The target is general stress protein 26 from Bradyrhizobium.

Target sequence: MTSTAAMEAGSASVKRLLAAAAATMEKARYCWAMTVAEDGSVNARPMGPQKSLASEDPFGILFLTRRGSRKALEIGRTGRLSVVYQHDADDCYVTLIGRGVIIADRALLRARWQPAWNQFFPAGADDETSIFVQLEADRIELWVRGVTPEPFGTRGAILERGQGQPWRLVQG

Starting minibinder sequence: MDAKEILRELLKYAEEKGDDKAKELLERYSKYALDIIEEYKDEGLSDEELIFIIVMFIQSLRD

Every structure and outcome here is computed, and none is measured.

## Variant 1: Glu49Trp

The starting design is the first template, and its Glu49, on helix 4, forms a salt bridge with target Arg29. For the Glu49Trp variant, predicted affinity falls sharply. The tryptophan finds no lasting partner on the target, which suggests that a bulky, neutral ring cannot stand in for the charge pair. Glu49 stays.

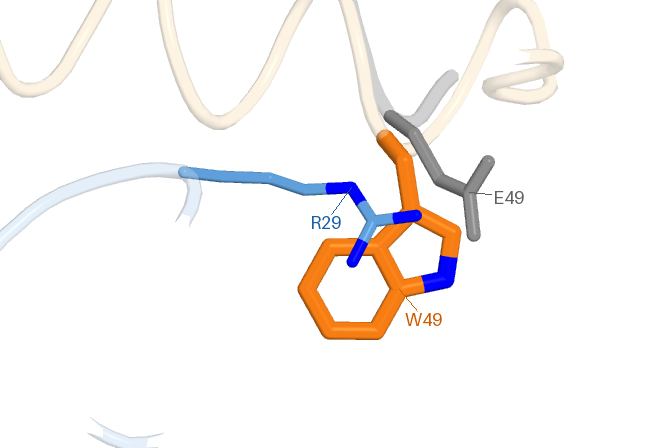
Glu49Trp beside target Arg29, with the old side chain in gray, the new one in orange and the target in blue. Dashes in these pictures mark polar contacts in a single prediction; only those that persist from model to model count as bonds in the text.

## Variant 2: Asp63Glu

Asp63, the binder's last residue, only grazes target Arg66, Ser69 and Lys71. The Asp63Glu substitution is about neutral for predicted affinity. The longer side chain forms a salt bridge with target Lys71, while binder Phe57 loses contact with target Pro49. A charge pair at a mobile chain end may be worth little, and the template is unchanged.

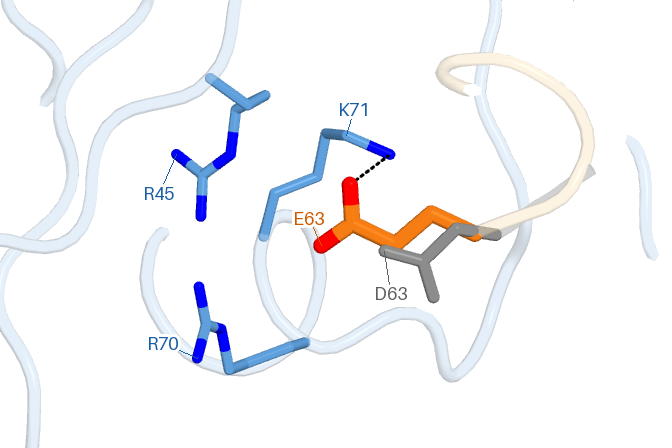
Asp63Glu with target Arg45, Arg70 and Lys71.

## Variant 3: Phe57Gln and Ile58Trp

On binder helix 4, Phe57 lies against target Tyr30, Met47, Gly48 and Pro49, and Ile58 meets target Phe120. Combining Phe57Gln with Ile58Trp gives a large loss in predicted affinity. The binder can no longer be placed reliably on the target. Removing a nonpolar ring, crowding the interface with tryptophan, or both could be responsible, and neither substitution is kept.

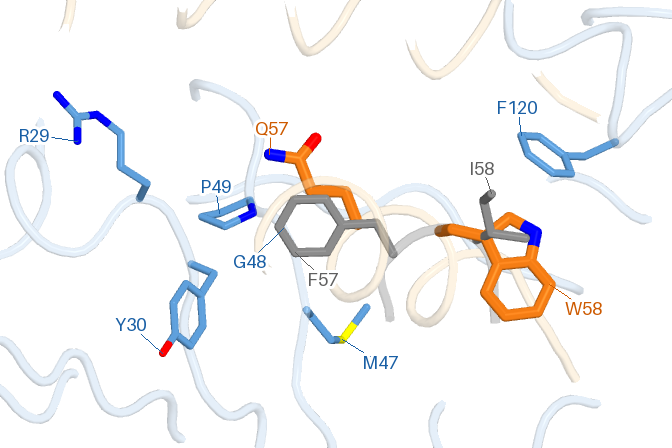
Phe57Gln and Ile58Trp with target Tyr30, Met47, Gly48, Pro49 and Phe120.

## Variant 4: Phe52Lys and Leu61Ile

Two changes are made to binder helix 4: Phe52Lys and Leu61Ile. Phe52 rests on target Tyr30, while Leu61 touches target Leu64 and Phe120 and hydrogen-bonds through its backbone to target Arg66. The predicted outcome for binding is an improvement.

Lys52 only brushes target Tyr30, but Ile61 keeps both nonpolar partners and adds target Phe121. Binder Ser60 gains contact with target Met47 and a backbone hydrogen bond to target Thr65, while binder Tyr40 and Phe57 leave target Pro49. Isoleucine's shape may suit this nonpolar patch better, though the two effects cannot be separated. Both substitutions enter the template.

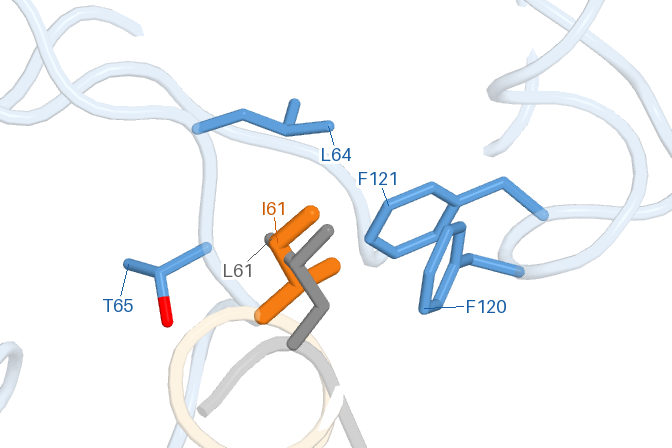
Leu61Ile with target Leu64, Thr65, Phe120 and Phe121.

## Variant 5: Tyr29Arg

Binder Tyr29, in the loop between helices 2 and 3, leans on target Gln119 and Phe120. For the Tyr29Arg variant, predicted affinity drops far below that of the template. No dependable binding arrangement emerges. A flexible, charged side chain is probably a poor replacement for an aromatic ring beside phenylalanine, and the tyrosine is retained.

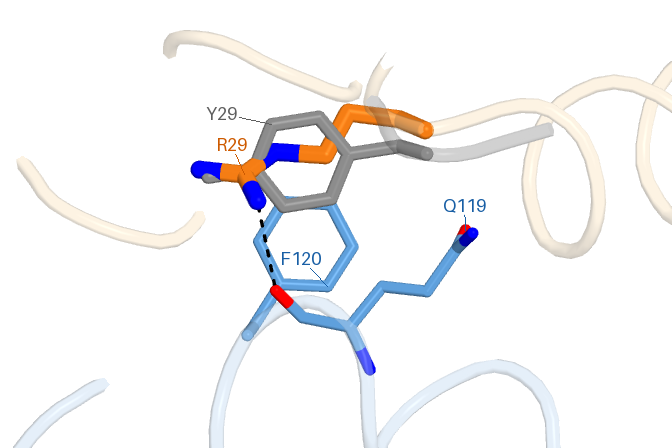
Tyr29Arg with target Gln119 and Phe120.

## Variant 6: Arg28Gln

Arg28, on binder helix 2, hydrogen-bonds to target Gln119 through its backbone. The Arg28Gln substitution has little effect on predicted affinity. Glutamine makes the same bond, and since that bond uses the main chain, the side chain seems to matter little. The template keeps Arg28.

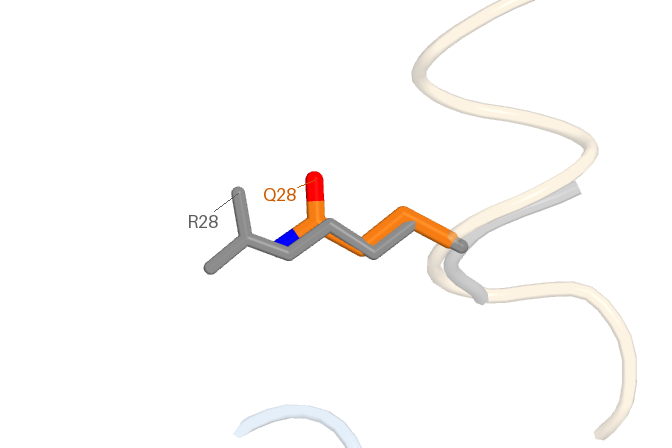
Arg28Gln, with no target residue near enough to be drawn.

## Variant 7: Ile61Arg

Binder Ile61 sits against target Leu64, Phe120 and Phe121. The Ile61Arg variant shows a large loss in predicted affinity. Arginine still touches target Phe120 and hydrogen-bonds to the backbone of target Leu64, but gives up the rest of that packing. Binder Ser60 changes partners, and binder Tyr32 loses target Trp117.

New salt bridges from binder Asp63 to target Arg45 and Arg70 do not make up the difference. The likely cost is placing a charge on a nonpolar patch, and Ile61 stays.

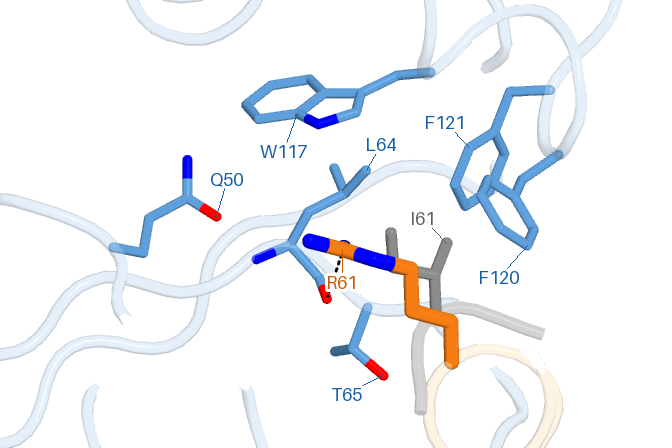
Ile61Arg with target Leu64, Trp117, Phe120 and Phe121.

## Variant 8: Ile53Ala

The next change is Ile53Ala, at a binder helix 4 residue that contacts target Arg29. Predicted binding is essentially unchanged. Alanine just skims target Tyr30, and the surrounding contacts shift: binder Tyr40, for example, loses its hydrogen bond to the backbone of target Arg29 and settles against target Lys51. Such gains and losses may cancel, and the substitution is not carried forward.

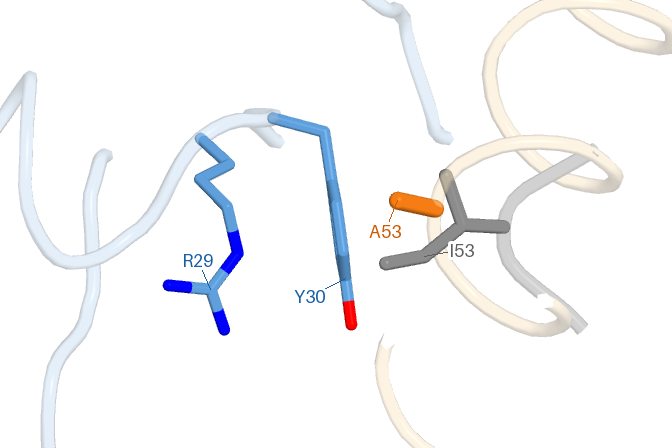
Ile53Ala with target Arg29 and Tyr30.

## Variant 9: Tyr32Gln

Tyr32, on binder helix 3, nestles against target Trp117 and Phe120, and its backbone hydrogen-bonds to target Gln119. For the Tyr32Gln variant, predicted affinity falls steeply. The binder's position becomes too uncertain to assign new contacts. Glutamine presumably lacks the broad, flat surface that suits these aromatic neighbors, and Tyr32 remains.

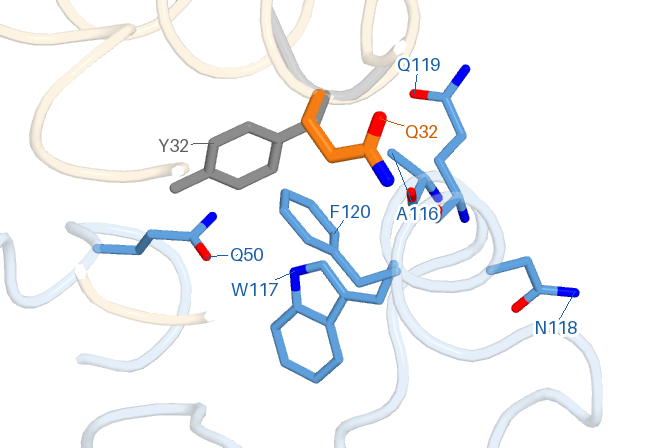
Tyr32Gln laid onto the template's pose, with target Trp117, Gln119 and Phe120.

## Variant 10: Tyr32Asn

The same binder tyrosine, beside target Trp117 and Phe120, now gives way to a shorter amide. The Tyr32Asn substitution greatly reduces predicted affinity, again leaving no trustworthy placement. Both amides can form hydrogen bonds, so their shared result points to the ring as the missing feature. The template is unchanged.

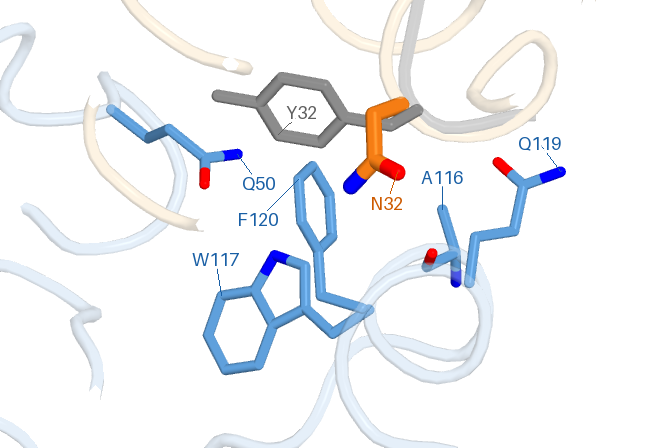
Tyr32Asn laid onto the template's pose, with target Trp117, Gln119 and Phe120.

## Variant 11: Lys31Tyr

Lys31, on binder helix 3, lies along target Ala116 and Gln119 and makes a backbone hydrogen bond to the latter. The Lys31Tyr variant brings a loss in predicted affinity. Tyrosine preserves all of these interactions, so the contacts do not explain the decline. Lys31 is kept.

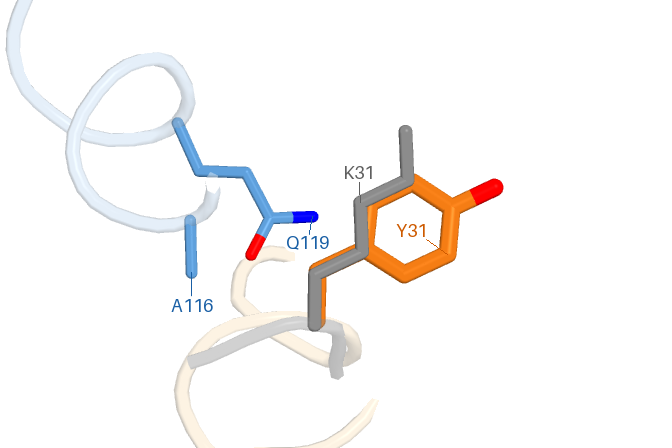
Lys31Tyr with target Ala116 and Gln119.

## Variant 12: Ile61Gln

With Ile61Gln, an uncharged polar side chain replaces the binder isoleucine that meets target Leu64, Phe120 and Phe121. The predicted outcome is a steep decline in binding. Like arginine, glutamine hydrogen-bonds to the backbone of target Leu64 and retains packing only with target Phe120. The trouble therefore seems to extend beyond charge to any loss of nonpolar coverage here. Ile61 again stays.

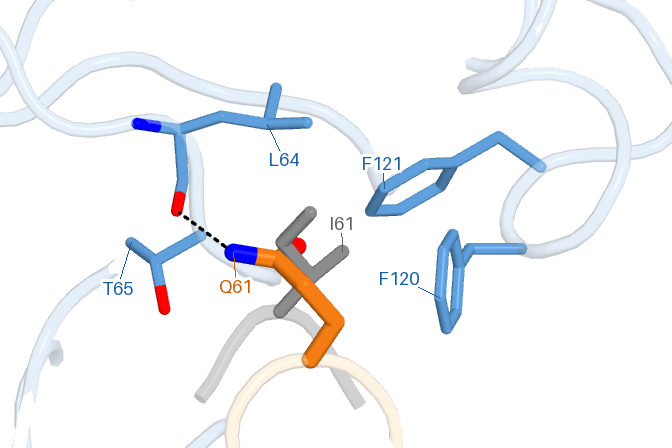
Ile61Gln with target Leu64, Thr65, Phe120 and Phe121.

## Variant 13: Met56Ile

Met56, on binder helix 4, contacts target Tyr30 and Pro46. For the Met56Ile variant, predicted affinity rises relative to the template. Isoleucine holds both contacts and adds target Met47. Farther away, binder Tyr32 gains a hydrogen bond to target Gln50 and contact with target Ala116, and binder Glu39 pairs with target Lys51.

In exchange, binder Phe57 leaves target Tyr30 and Met47, and binder Tyr40 loses its bond to the backbone of target Arg29. The stiffer, branched side chain may seat the binder more favorably overall. This variant becomes the template.

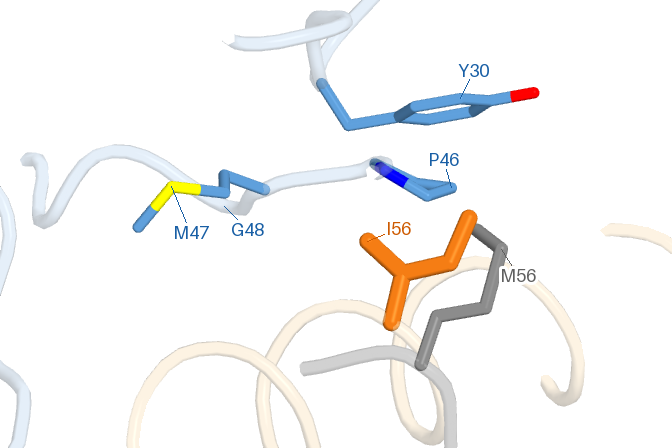
Met56Ile with target Tyr30, Pro46, Met47 and Gly48.

## Variant 14: Lys31Leu

Binder Lys31 still rests on target Ala116 and Gln119. The Lys31Leu substitution is roughly neutral for predicted affinity. Leucine reproduces the packing and the backbone hydrogen bond, so the positive charge appears dispensable, although the tyrosine result shows that replacements are not all equivalent. The template retains lysine.

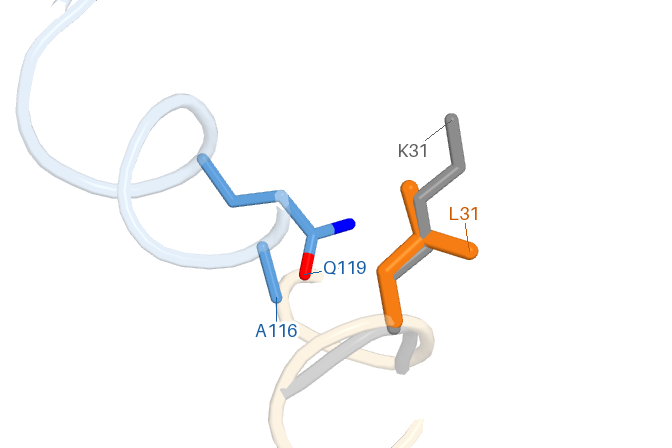
Lys31Leu with target Ala116 and Gln119.

## Variant 15: Lys52Arg

In the current template, binder Lys52 lies against target Tyr30 and hydrogen-bonds to it. The Lys52Arg variant comes out near parity in predicted affinity. Arginine makes only glancing contact with that tyrosine, but binder Ile53 now meets the ring, which may compensate. Lys52 stays.

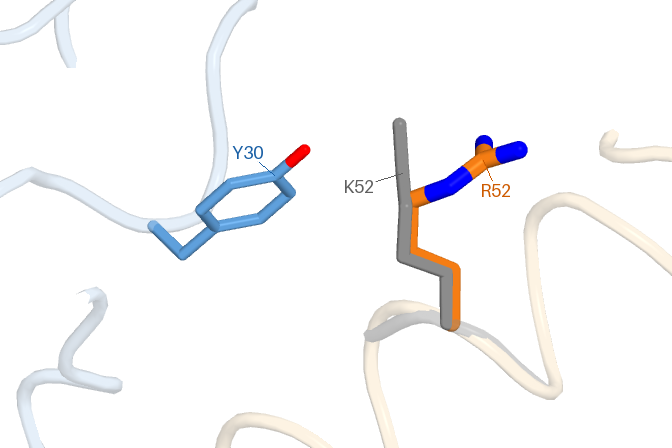
Lys52Arg with target Tyr30.

## Variant 16: Ser30Asp

A change is made on binder helix 3: Ser30Asp, where the serine scarcely reaches target Gln119. Predicted binding improves. Aspartate hydrogen-bonds to that glutamine through both backbone and side chain. Binder Tyr32 and Ile36 also gain packing against target Gln50, while binder Glu39 trades its salt bridge with target Lys51 for a backbone hydrogen bond.

A carboxylate is a good acceptor for the glutamine amide, which plausibly accounts for the gain. Asp30 joins the template.

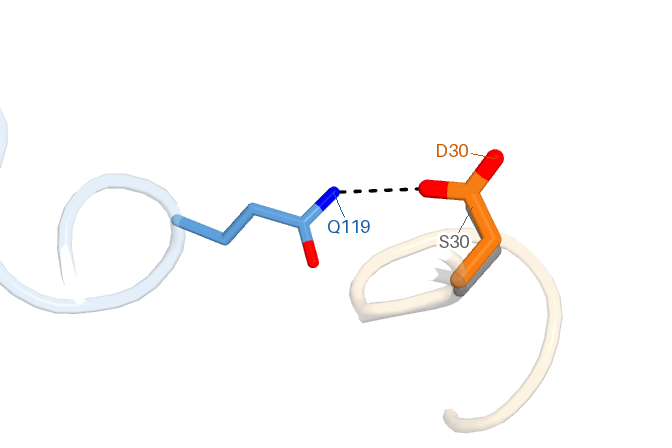
Ser30Asp with target Gln119.

## Variant 17: Asp35Trp and Phe57Thr

Asp35, on binder helix 3, is only marginally in contact with target Gln114 and Ala116, while binder Phe57 now covers target Gly48, Pro49 and Gln50. For the variant with Asp35Trp and Phe57Thr, predicted affinity falls sharply.

Tryptophan reaches target Ser52, Gln114, Ala116 and Trp117, and threonine keeps target Gly48 and Pro49. However, binder positions 32, 36 and 57 all lose their packing against target Gln50, and binder Lys31 leaves target Ala116. Either substitution could be disturbing the fit, and neither is kept.

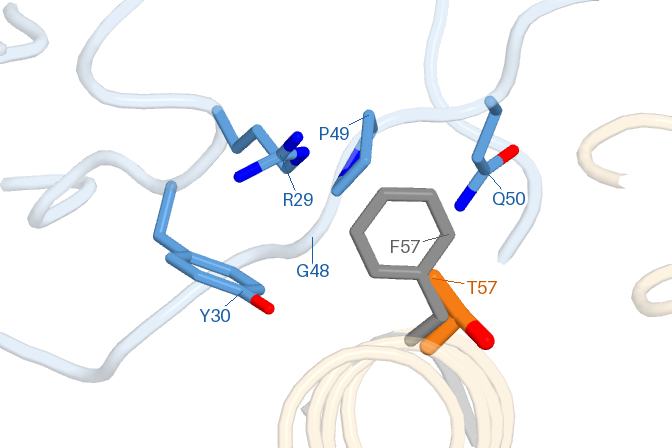
Phe57Thr with target Arg29, Tyr30, Gly48, Pro49 and Gln50.

## Variant 18: Ile61Val

Binder Ile61, against target Leu64, Phe120 and Phe121, is shortened by one carbon. The Ile61Val substitution leaves predicted affinity about level. Valine reaches the same residues and adds a backbone hydrogen bond to target Thr65. A smaller branched, nonpolar side chain apparently suffices, but the template keeps isoleucine.

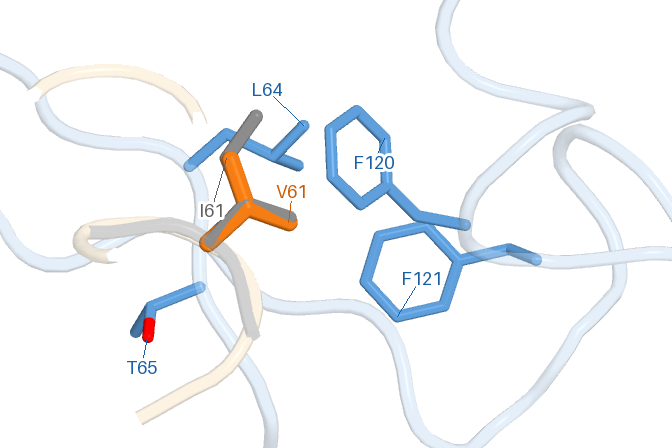
Ile61Val with target Leu64, Thr65, Phe120 and Phe121.

## Variant 19: Glu43Val

Glu43, in the binder loop between helices 3 and 4, forms salt bridges with target Arg29 and Lys51. The Glu43Val variant shows a loss in predicted affinity. Valine forms neither bridge and hardly reaches the arginine. Binder Leu45 also loses target Arg29, and binder Glu39 loses its backbone bond to target Lys51. The negative charge probably holds this loop against the basic pair, and Glu43 stays.

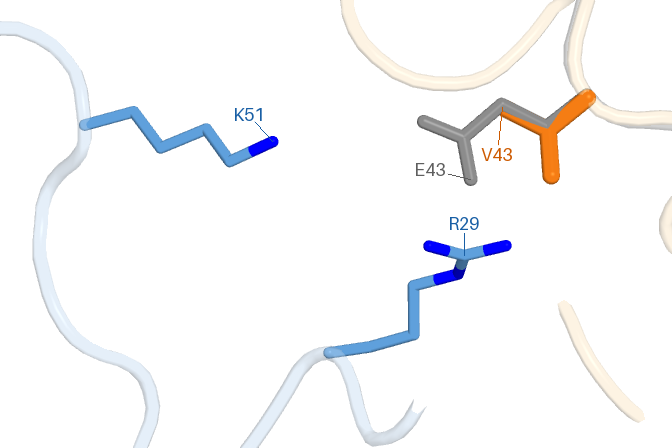
Glu43Val with target Arg29 and Lys51.

## The resulting design

The best design is variant 16, which carries Ser30Asp, Phe52Lys, Met56Ile and Leu61Ile. Its predicted binding is far better than that of the starting design, and its interface is modelled with confidence.

Final sequence: MDAKEILRELLKYAEEKGDDKAKELLERYDKYALDIIEEYKDEGLSDEELIKIIVIFIQSIRD

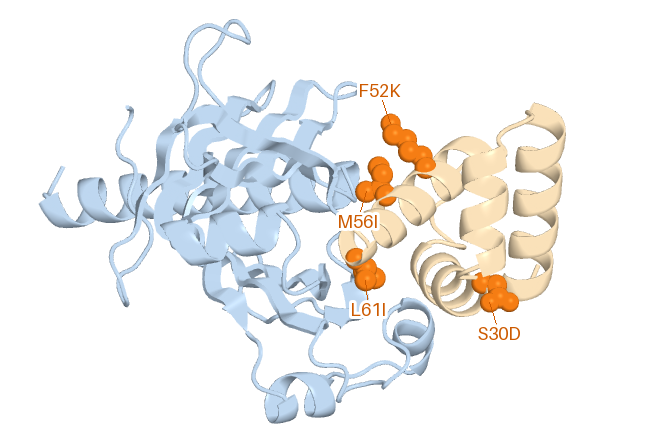
The final complex, with the target in pale blue, the binder in pale orange and the side chains that differ from the start as orange spheres.

## What this target wants from a binder

The predictions favor nonpolar coverage around target Phe120, with aromatic rings at binder positions 29 and 32 and isoleucine or valine at 61. They also favor isoleucine over methionine at binder position 56, against target Tyr30, Pro46 and Met47. Binder Phe57 and Lys52 are reasonable to retain, although the former is only ever replaced, and the latter only introduced, alongside another substitution.

Around this core, the predictions favor acidic binder residues: Asp30 to hydrogen-bond with target Gln119, Glu43 to pair with target Arg29 and Lys51, and Glu49 for that same arginine. Binder positions 28, 53 and 63 tolerate the replacements tried, without clear gain.

The changes to avoid, as modelled, are polar or charged side chains at binder position 61, loss of the rings at 29 and 32, tyrosine at 31, and nonpolar replacements for the glutamates at 43 and 49.